The target is small ubiquitin-related modifier (SUMO), a protein that cells attach to other proteins to regulate them. The site lies along an exposed strand and its neighboring helix, where a hydrophobic groove is bordered by positive charge.

Target sequence: MDSEEEKKEDKGEHINLKVKDQDNAEVHFKVKMGTKFKKIFDAFLQRKSLQPGSVRFLFDGERVREDQTPQELDMEDGDSLDVMMEQVGGK

Starting nanobody: QVQLVESGGGLVQAGGSLRLSCAASGSLNNIVAMGWYRQAPGKERELVAAITSGGRTNYADSVKGRFTISRDNAKNTVYLQMNSLKPEDTAVYYCNFEDAVGDYNSDPFILYWGKGTPVTVSS

Backbone model:
């Protein structure tokens, strides 16, 4: 009677988040609150043809790590990350 | 690079019909959903209708039975047939595409938005 494995979709909330570069261009993402930022960053880098490590992502001025999630940062629908070029070499 | 082009909006009398179209141009990877949103002056943008790549549809309660969303899989185009229009349907209508990137068939999705097409329903 109850033979079913049931692939439940994570009922976790989705949000729209924006990733803004320094030229005011935005990439809009739809993601679950529990999605690791690594997936979001990889998608952004691929979309923009950027090398891994060439940019940093900020929320409210603080660097976001790949192992964090929107839920851990208390992000809400419509929130934004800022993208900044990583500094390399002589300052 | 990716552009969504909406058409079909305009001025129509109450009880009338309009058909909106939205076509994507540019490089998309795997469109998994398309939809229509609307925003009236002084109000938040709201979902009107959505359709998945598998054909499942979802409608706002306020438009059920009057509006029909459909898509042309070959042309990356979404349509909204709007019948029995009411003055309350007056808004700017925006199309939206959800595109999976890379190897993903789930989140994250990149969202593309159209610039909007105004619809005015007069009494």
């Amino acid at each position: 009677m109850d033979s079913e494995e049931e692939k439940k979709e994570d009922k976790g909330e989705h949000i729209n988040l924006k990733v803004k570069d320094q030229d005011n261009a935005e990439v809009h993402f739809k993601v679950k609150m529990g999605t690791k930022f690594k997936k979001i960053f990889d998608a952004f880098l691929q979309r923009k043809s950027l090398q891994p490590g060439s940019v940093r992502f900020l929320f409210d001025g603080e660097r976001v790590r790949e192992d964090q999630t929107p839920q851990e940062l208390d992000m809400e629908d419509g929130d934004s990350l800022d993208v900044m070029m990583e500094q390399v070499g002589g300052k | 690079q990716v552009q969504l082009v909406e058409s079909g909006g305009g001025l129509v009398q109450a009880g009338g019909s309009l058909r909106l179209s939205c076509a994507a141009s540019g490089s998309l990877n795997n469109i998994v959903a398309m939809g229509w949103y609307r925003q009236a002056p002084g109000k938040e943008r709201e979902l009107v209708a959505a359709i998945t790549s598998g054909g499942r549809t979802n409608y706002a309660d306020s438009v059920k039975g009057r509006f029909t969303i459909s898509r042309d899989n070959a042309k990356n185009t979404v349509y909204l047939q709007m019948n029995s229009l009411k003055p309350e349907d007056t808004a700017v209508y925006y199309c939206n595409f959800e595109d999976a990137v890379g190897d993903y068939n789930s989140d994250p999705f990149i969202l593309y938005w159209g610039k909007g097409t105004p619809v005015t329903v007069s009494s």

Structures and outcomes here all come from calculation, not experiment. Numbering is sequential along each chain rather than an antibody scheme. Mutations always belong to the binder, and the partners they contact belong to the target.

The nanobody engages through its CDR3 loop. Phe109 and Leu111 form backbone hydrogen bonds with the target's strand at Lys30 and His28, while Pro108 and Ile110 cover the groove. Asp107 hydrogen-bonds to Thr35, Tyr112 to Arg47, and Glu98 forms a salt bridge with Lys30. This is the first parent sequence, replaced whenever a variant scores above it.

The first variant, Asp107→Ala, Pro108→Glu and Phe109→Tyr, is predicted to impair binding. Ala107 loses the hydrogen bonds to Thr35 and Lys39. Glu108 reaches both residues but leaves Ile40, so polar contacts may be a poor exchange for covering the groove. Tyr109 keeps phenylalanine's contacts.

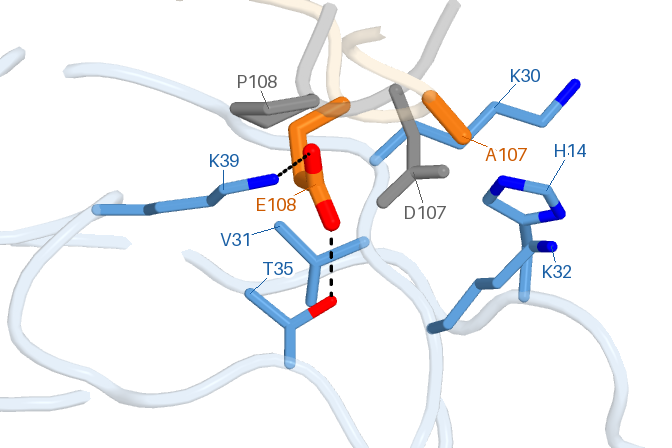
Asp107→Ala and Pro108→Glu near Thr35 and Lys39, with old side chains gray, new ones orange and target residues blue. In every panel, a dashed line is a polar contact in that particular model; some don't hold up in repeat predictions, and the text doesn't count them.

With Gly102→Ala, Ile110→Val and Leu111→Tyr, predicted affinity falls sharply, and no reliable complex emerges. Ile110 lay against Val27 and Phe29, and Leu111 against Asn16, His28, Phe29 and Lys30. Shrinking one and enlarging the other could spoil that fit.

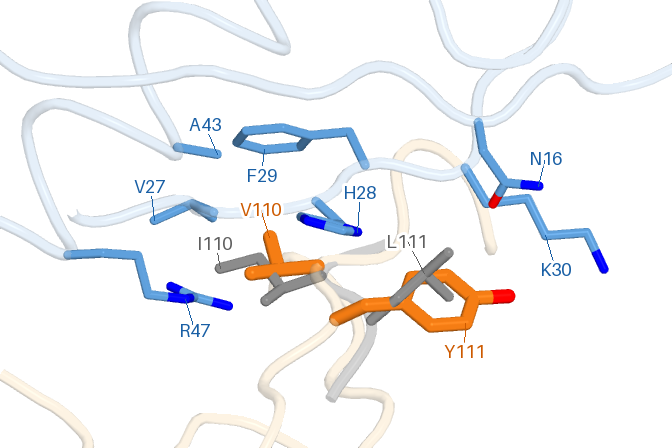
Leu111→Tyr and Ile110→Val beside the target's Val27, His28 and Phe29.

Glu98→Arg, Gly102→Ala and Asp107→Glu are strongly disfavored by the calculation, which cannot place the binder confidently. Arginine would replace the salt bridge to Lys30 with like charges. However, both this variant and the previous one alter Gly102, whose flexibility might matter despite its lack of steady contacts.

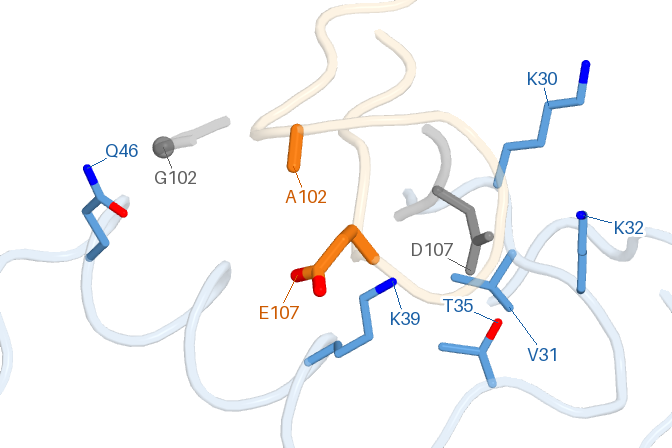
Asp107→Glu and Gly102→Ala, overlaid on the parent's pose, with target Lys32, Thr35 and Lys39.

Tyr104→His, Pro108→Leu and Phe109→Ser are predicted to improve binding, and all carry forward. Leu108 keeps proline's contacts with Lys39 and Ile40 and adds Phe29 and Val31, plausibly filling the groove better. Asp107 gains a salt bridge to Lys39 and a backbone bond to Lys32. Ser109 retains only its backbone bond to Lys30, and His104 makes no steady contact.

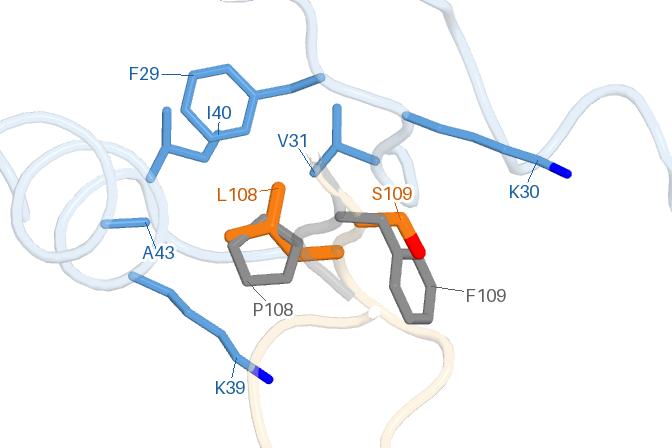
Pro108→Leu and Phe109→Ser with the target's Phe29, Lys30, Val31 and Ile40.

The variant Val101→Ile, Ser106→Pro and Ile110→Gln scores far below the parent sequence. Ile101 still touches Ala43, Pro106 bonds to His14 through the backbone, and Gln110 meets Val27 and Phe29. These contacts do not explain the drop, although a polar amide may sit poorly on that greasy surface.

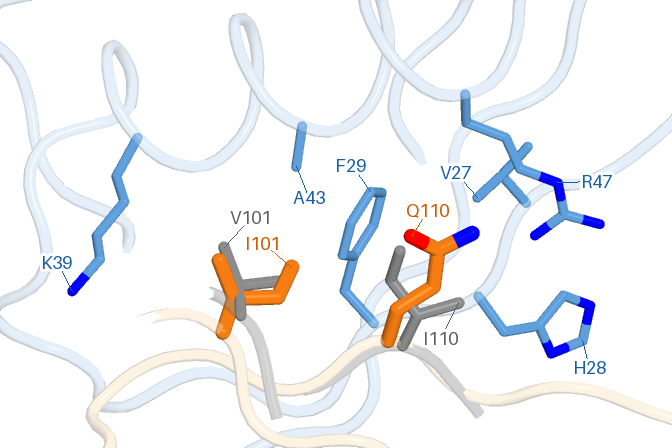
Ile110→Gln and Val101→Ile near the target's Val27, Phe29 and Ala43.

Ser106→Ala, Ser109→Asp and Leu111→Glu are predicted to diminish binding greatly, leaving no dependable pose. Acids might seem suited to a lysine-rich site, but glutamate removes the leucine that covered His28, Phe29 and Lys30, and aspartate is generally a poor strand former.

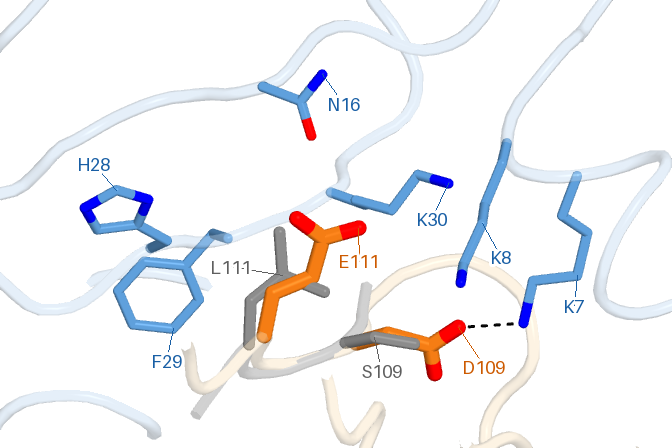
Leu111→Glu and Ser109→Asp with the target's His28, Phe29 and Lys30.

After Leu28→Phe, His104→Asp and Ser109→Tyr, predicted affinity rises, and the variant becomes the parent sequence. Tyr109 keeps the backbone bond to Lys30 and lays its ring against His14 and Lys30, a likely source of the gain. The binder's Phe28 and Asp104 have no steady partners, though the added negative charge may suit this basic site.

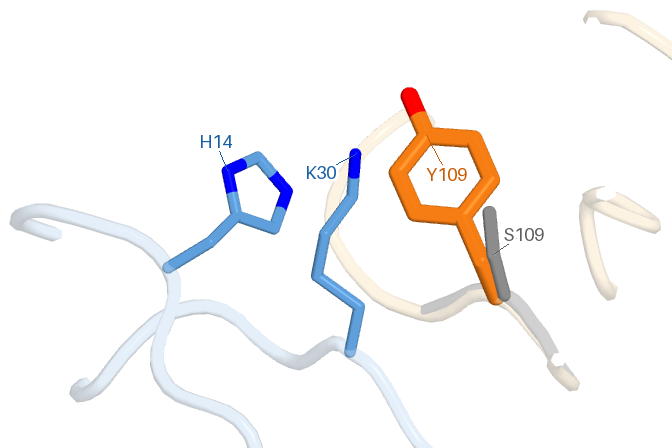
Ser109→Tyr beside the target's His14 and Lys30.

Arg56→Ser, Ser106→Gly and Ile110→Gly together score below the parent sequence. Gly106 preserves the backbone bond to His14, and position 56 lies outside the interface. The clearest loss is at 110, where glycine only grazes the Phe29 that isoleucine covered.

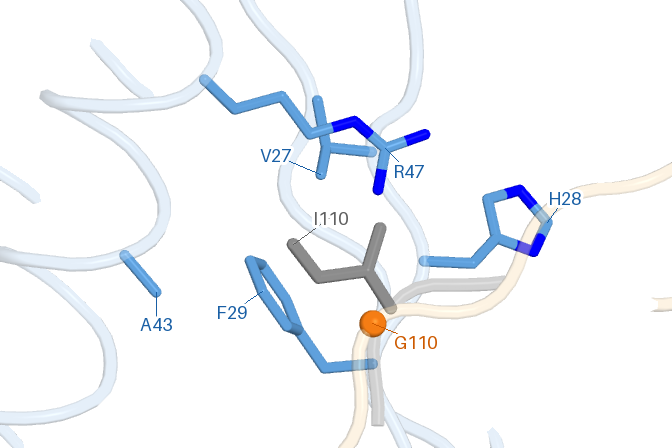
Ile110→Gly near the target's His28, Phe29 and Arg47.

The calculation disfavors Asp107→Gly, Leu108→Val and Tyr109→Met. Each mutation gives something up: Gly107 loses the bonds to Lys32, Thr35 and Lys39, Val108 no longer reaches Lys39 or Ile40, and Met109 leaves His14. Their separate costs cannot be untangled.

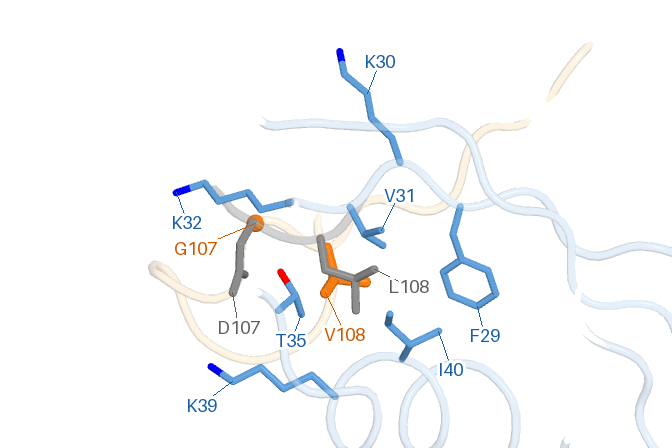
Leu108→Val and Asp107→Gly with the target's Phe29, Thr35, Lys39 and Ile40.

Ser106→Met, Leu108→Ser and Tyr112→Val are predicted to impair binding severely. Ser108 finds a hydrogen bond to Thr35 but abandons Phe29 and Ile40, probably leaving the groove underfilled. Met106 loses the bond to His14, and Val112 scarcely reaches Arg47, against which the tyrosine had rested.

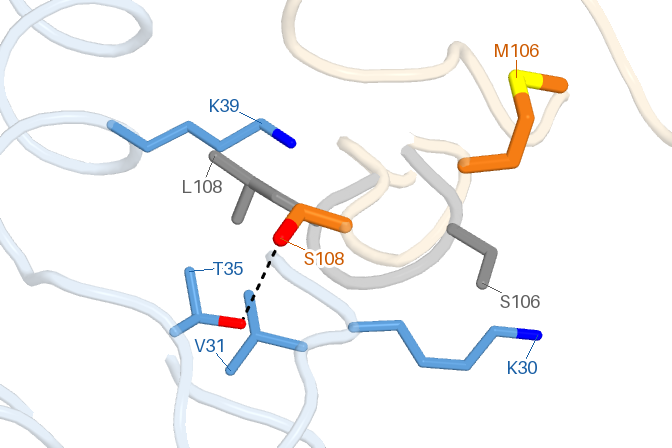
Leu108→Ser and Ser106→Met near target Val31, Thr35 and Lys39, with the parent overlaid on the new pose.

Val32→Thr, Ser106→Gly and Ile110→Gly leave predicted affinity about unchanged, and the parent sequence stays. The binder's Thr32 has no steady contact. Gly110 again loses its hold on Phe29, but Asp103 and Asn105 now bond to Lys39, and Leu111 to Arg47, perhaps compensating. The same glycines scored lower alongside Arg56→Ser, so losing Ile110 is not always costly.

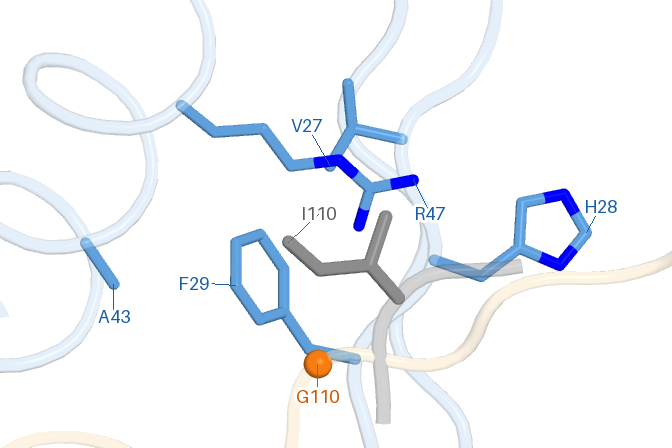
Ile110→Gly with the target's Val27, Phe29 and Arg47.

Asn30→Arg, Ala100→Leu and Ser106→Gly are predicted to boost binding and enter the parent sequence. The binder's Arg30 and Leu100 make no steady target contact, and Gly106 keeps serine's backbone bond to His14. The gain may be indirect, through loop shape, since Asp103 acquires a salt bridge to Lys39.

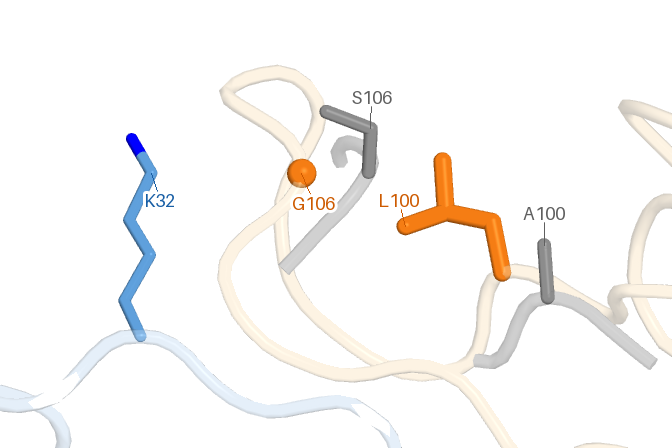
Ser106→Gly and Ala100→Leu, shown with the target's Lys32.

Predicted affinity falls with Asn105→Thr, Leu108→Ala and Tyr109→Phe. The pose shifts, and Ala108 retains only Val31, losing Phe29, Lys39 and Ile40. Thr105 trades a backbone bond to Lys32 for a hydrogen bond to Lys39. Phe109 keeps tyrosine's contacts, making the emptied groove the likelier cause.

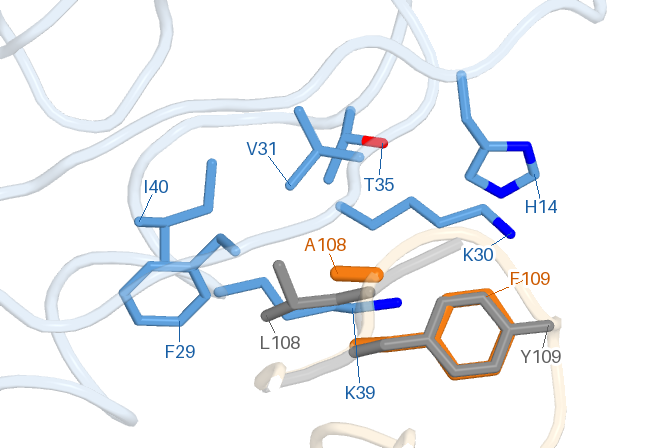
Leu108→Ala and Tyr109→Phe with the target's His14, Phe29, Val31 and Ile40.

Arg30→Asn, Arg56→Ser and Leu108→Ala also score below the parent sequence. Neither arginine had a steady partner, while Ala108 again touches only Val31. Val101 picks up Phe29, Lys39 and Ala43, apparently without making up the difference. This strengthens the case for leucine at 108, though it does not isolate it.

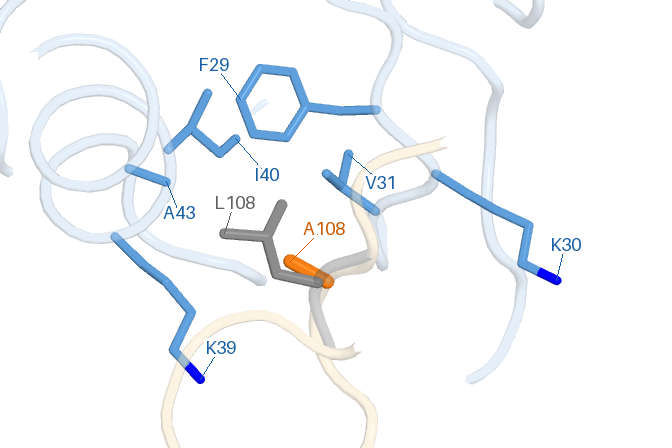
Leu108→Ala among the target's Phe29, Val31, Lys39 and Ile40.

Asp107→Tyr, Leu108→Asp and Tyr109→Gln are heavily disfavored by the calculation and yield no trustworthy pose. They remove an acid that paired with Lys39 and put one where leucine met Phe29, Val31 and Ile40. Burying a charge there would probably be expensive.

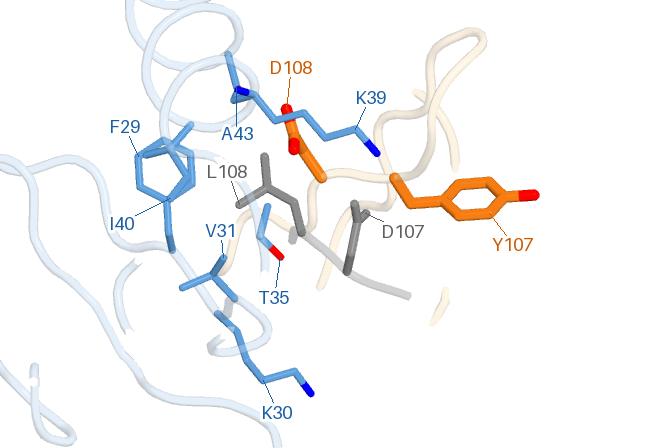
Leu108→Asp and Asp107→Tyr, overlaid on the parent's pose, with target Phe29, Lys39 and Ile40.

For Asp107→Ser, Tyr109→Arg and Leu111→Lys, predicted affinity drops steeply and the binder's placement is uncertain. The acid facing Lys39 disappears, and positive charges replace the side chains lying against Lys30. Repulsion and lost packing are both plausible causes.

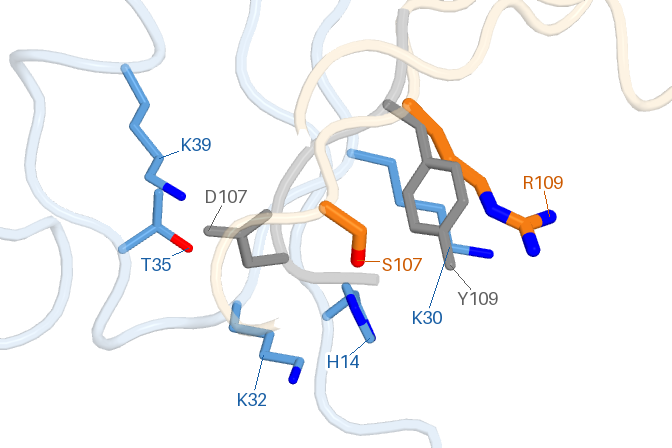
Asp107→Ser and Tyr109→Arg near the target's Lys30, Lys32 and Lys39.

Asp107→Asn, Leu108→His and Tyr109→Asn score far below the parent sequence, without a credible complex. Asparagine at 107 cannot form the salt bridge to Lys39, histidine brings polarity into the groove, and Asn109 lacks the ring that covered His14 and Lys30.

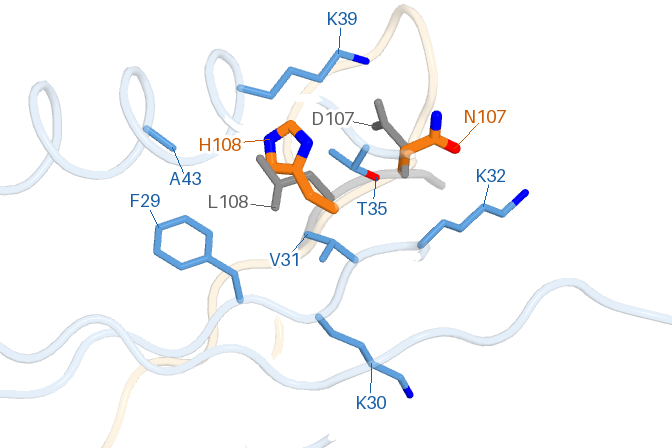
Leu108→His and Asp107→Asn with the target's Phe29, Val31 and Lys39.

The best design carries Leu28→Phe, Asn30→Arg, Ala100→Leu, Tyr104→Asp, Ser106→Gly, Pro108→Leu and Phe109→Tyr. It scores far above the starting nanobody, with a confidently predicted interface.

Final sequence: QVQLVESGGGLVQAGGSLRLSCAASGSFNRIVAMGWYRQAPGKERELVAAITSGGRTNYADSVKGRFTISRDNAKNTVYLQMNSLKPEDTAVYYCNFEDLVGDDNGDLYILYWGKGTPVTVSS

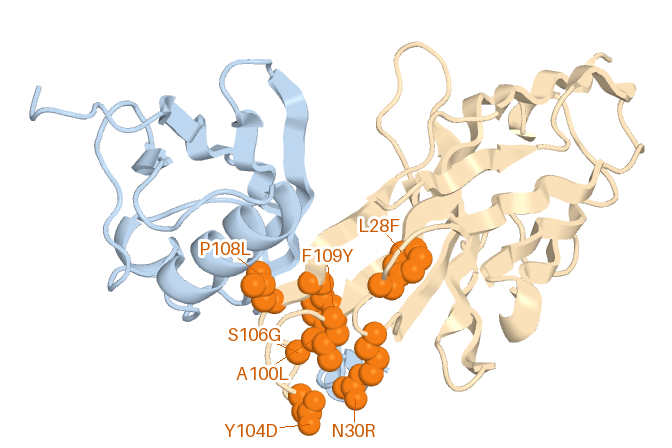
The whole final complex, with the target pale blue, the binder pale orange and side chains that differ from the start as orange spheres.

For this target, the predictions favor a CDR3 that pairs with the exposed strand, with binder positions 107, 109 and 111 bonding through their backbones to Lys32, Lys30 and His28. Position 108 prefers a hydrophobic side chain long enough to span Phe29, Val31 and Ile40, with leucine the best tried. An aromatic ring at 109 covers His14 and Lys30, leucine at 111 covers His28 and Phe29, and tyrosine at 112 meets Arg47. Isoleucine suits 110, though the evidence there is less firm.

Acids are favored around the rim: Glu98 facing the target's Lys30, and Asp103 and Asp107 facing Lys39. The predictions argue against small or polar residues at 108, charges at 109 and 111, and replacing Asp107. Because every variant combines mutations, these preferences remain inferences about single positions.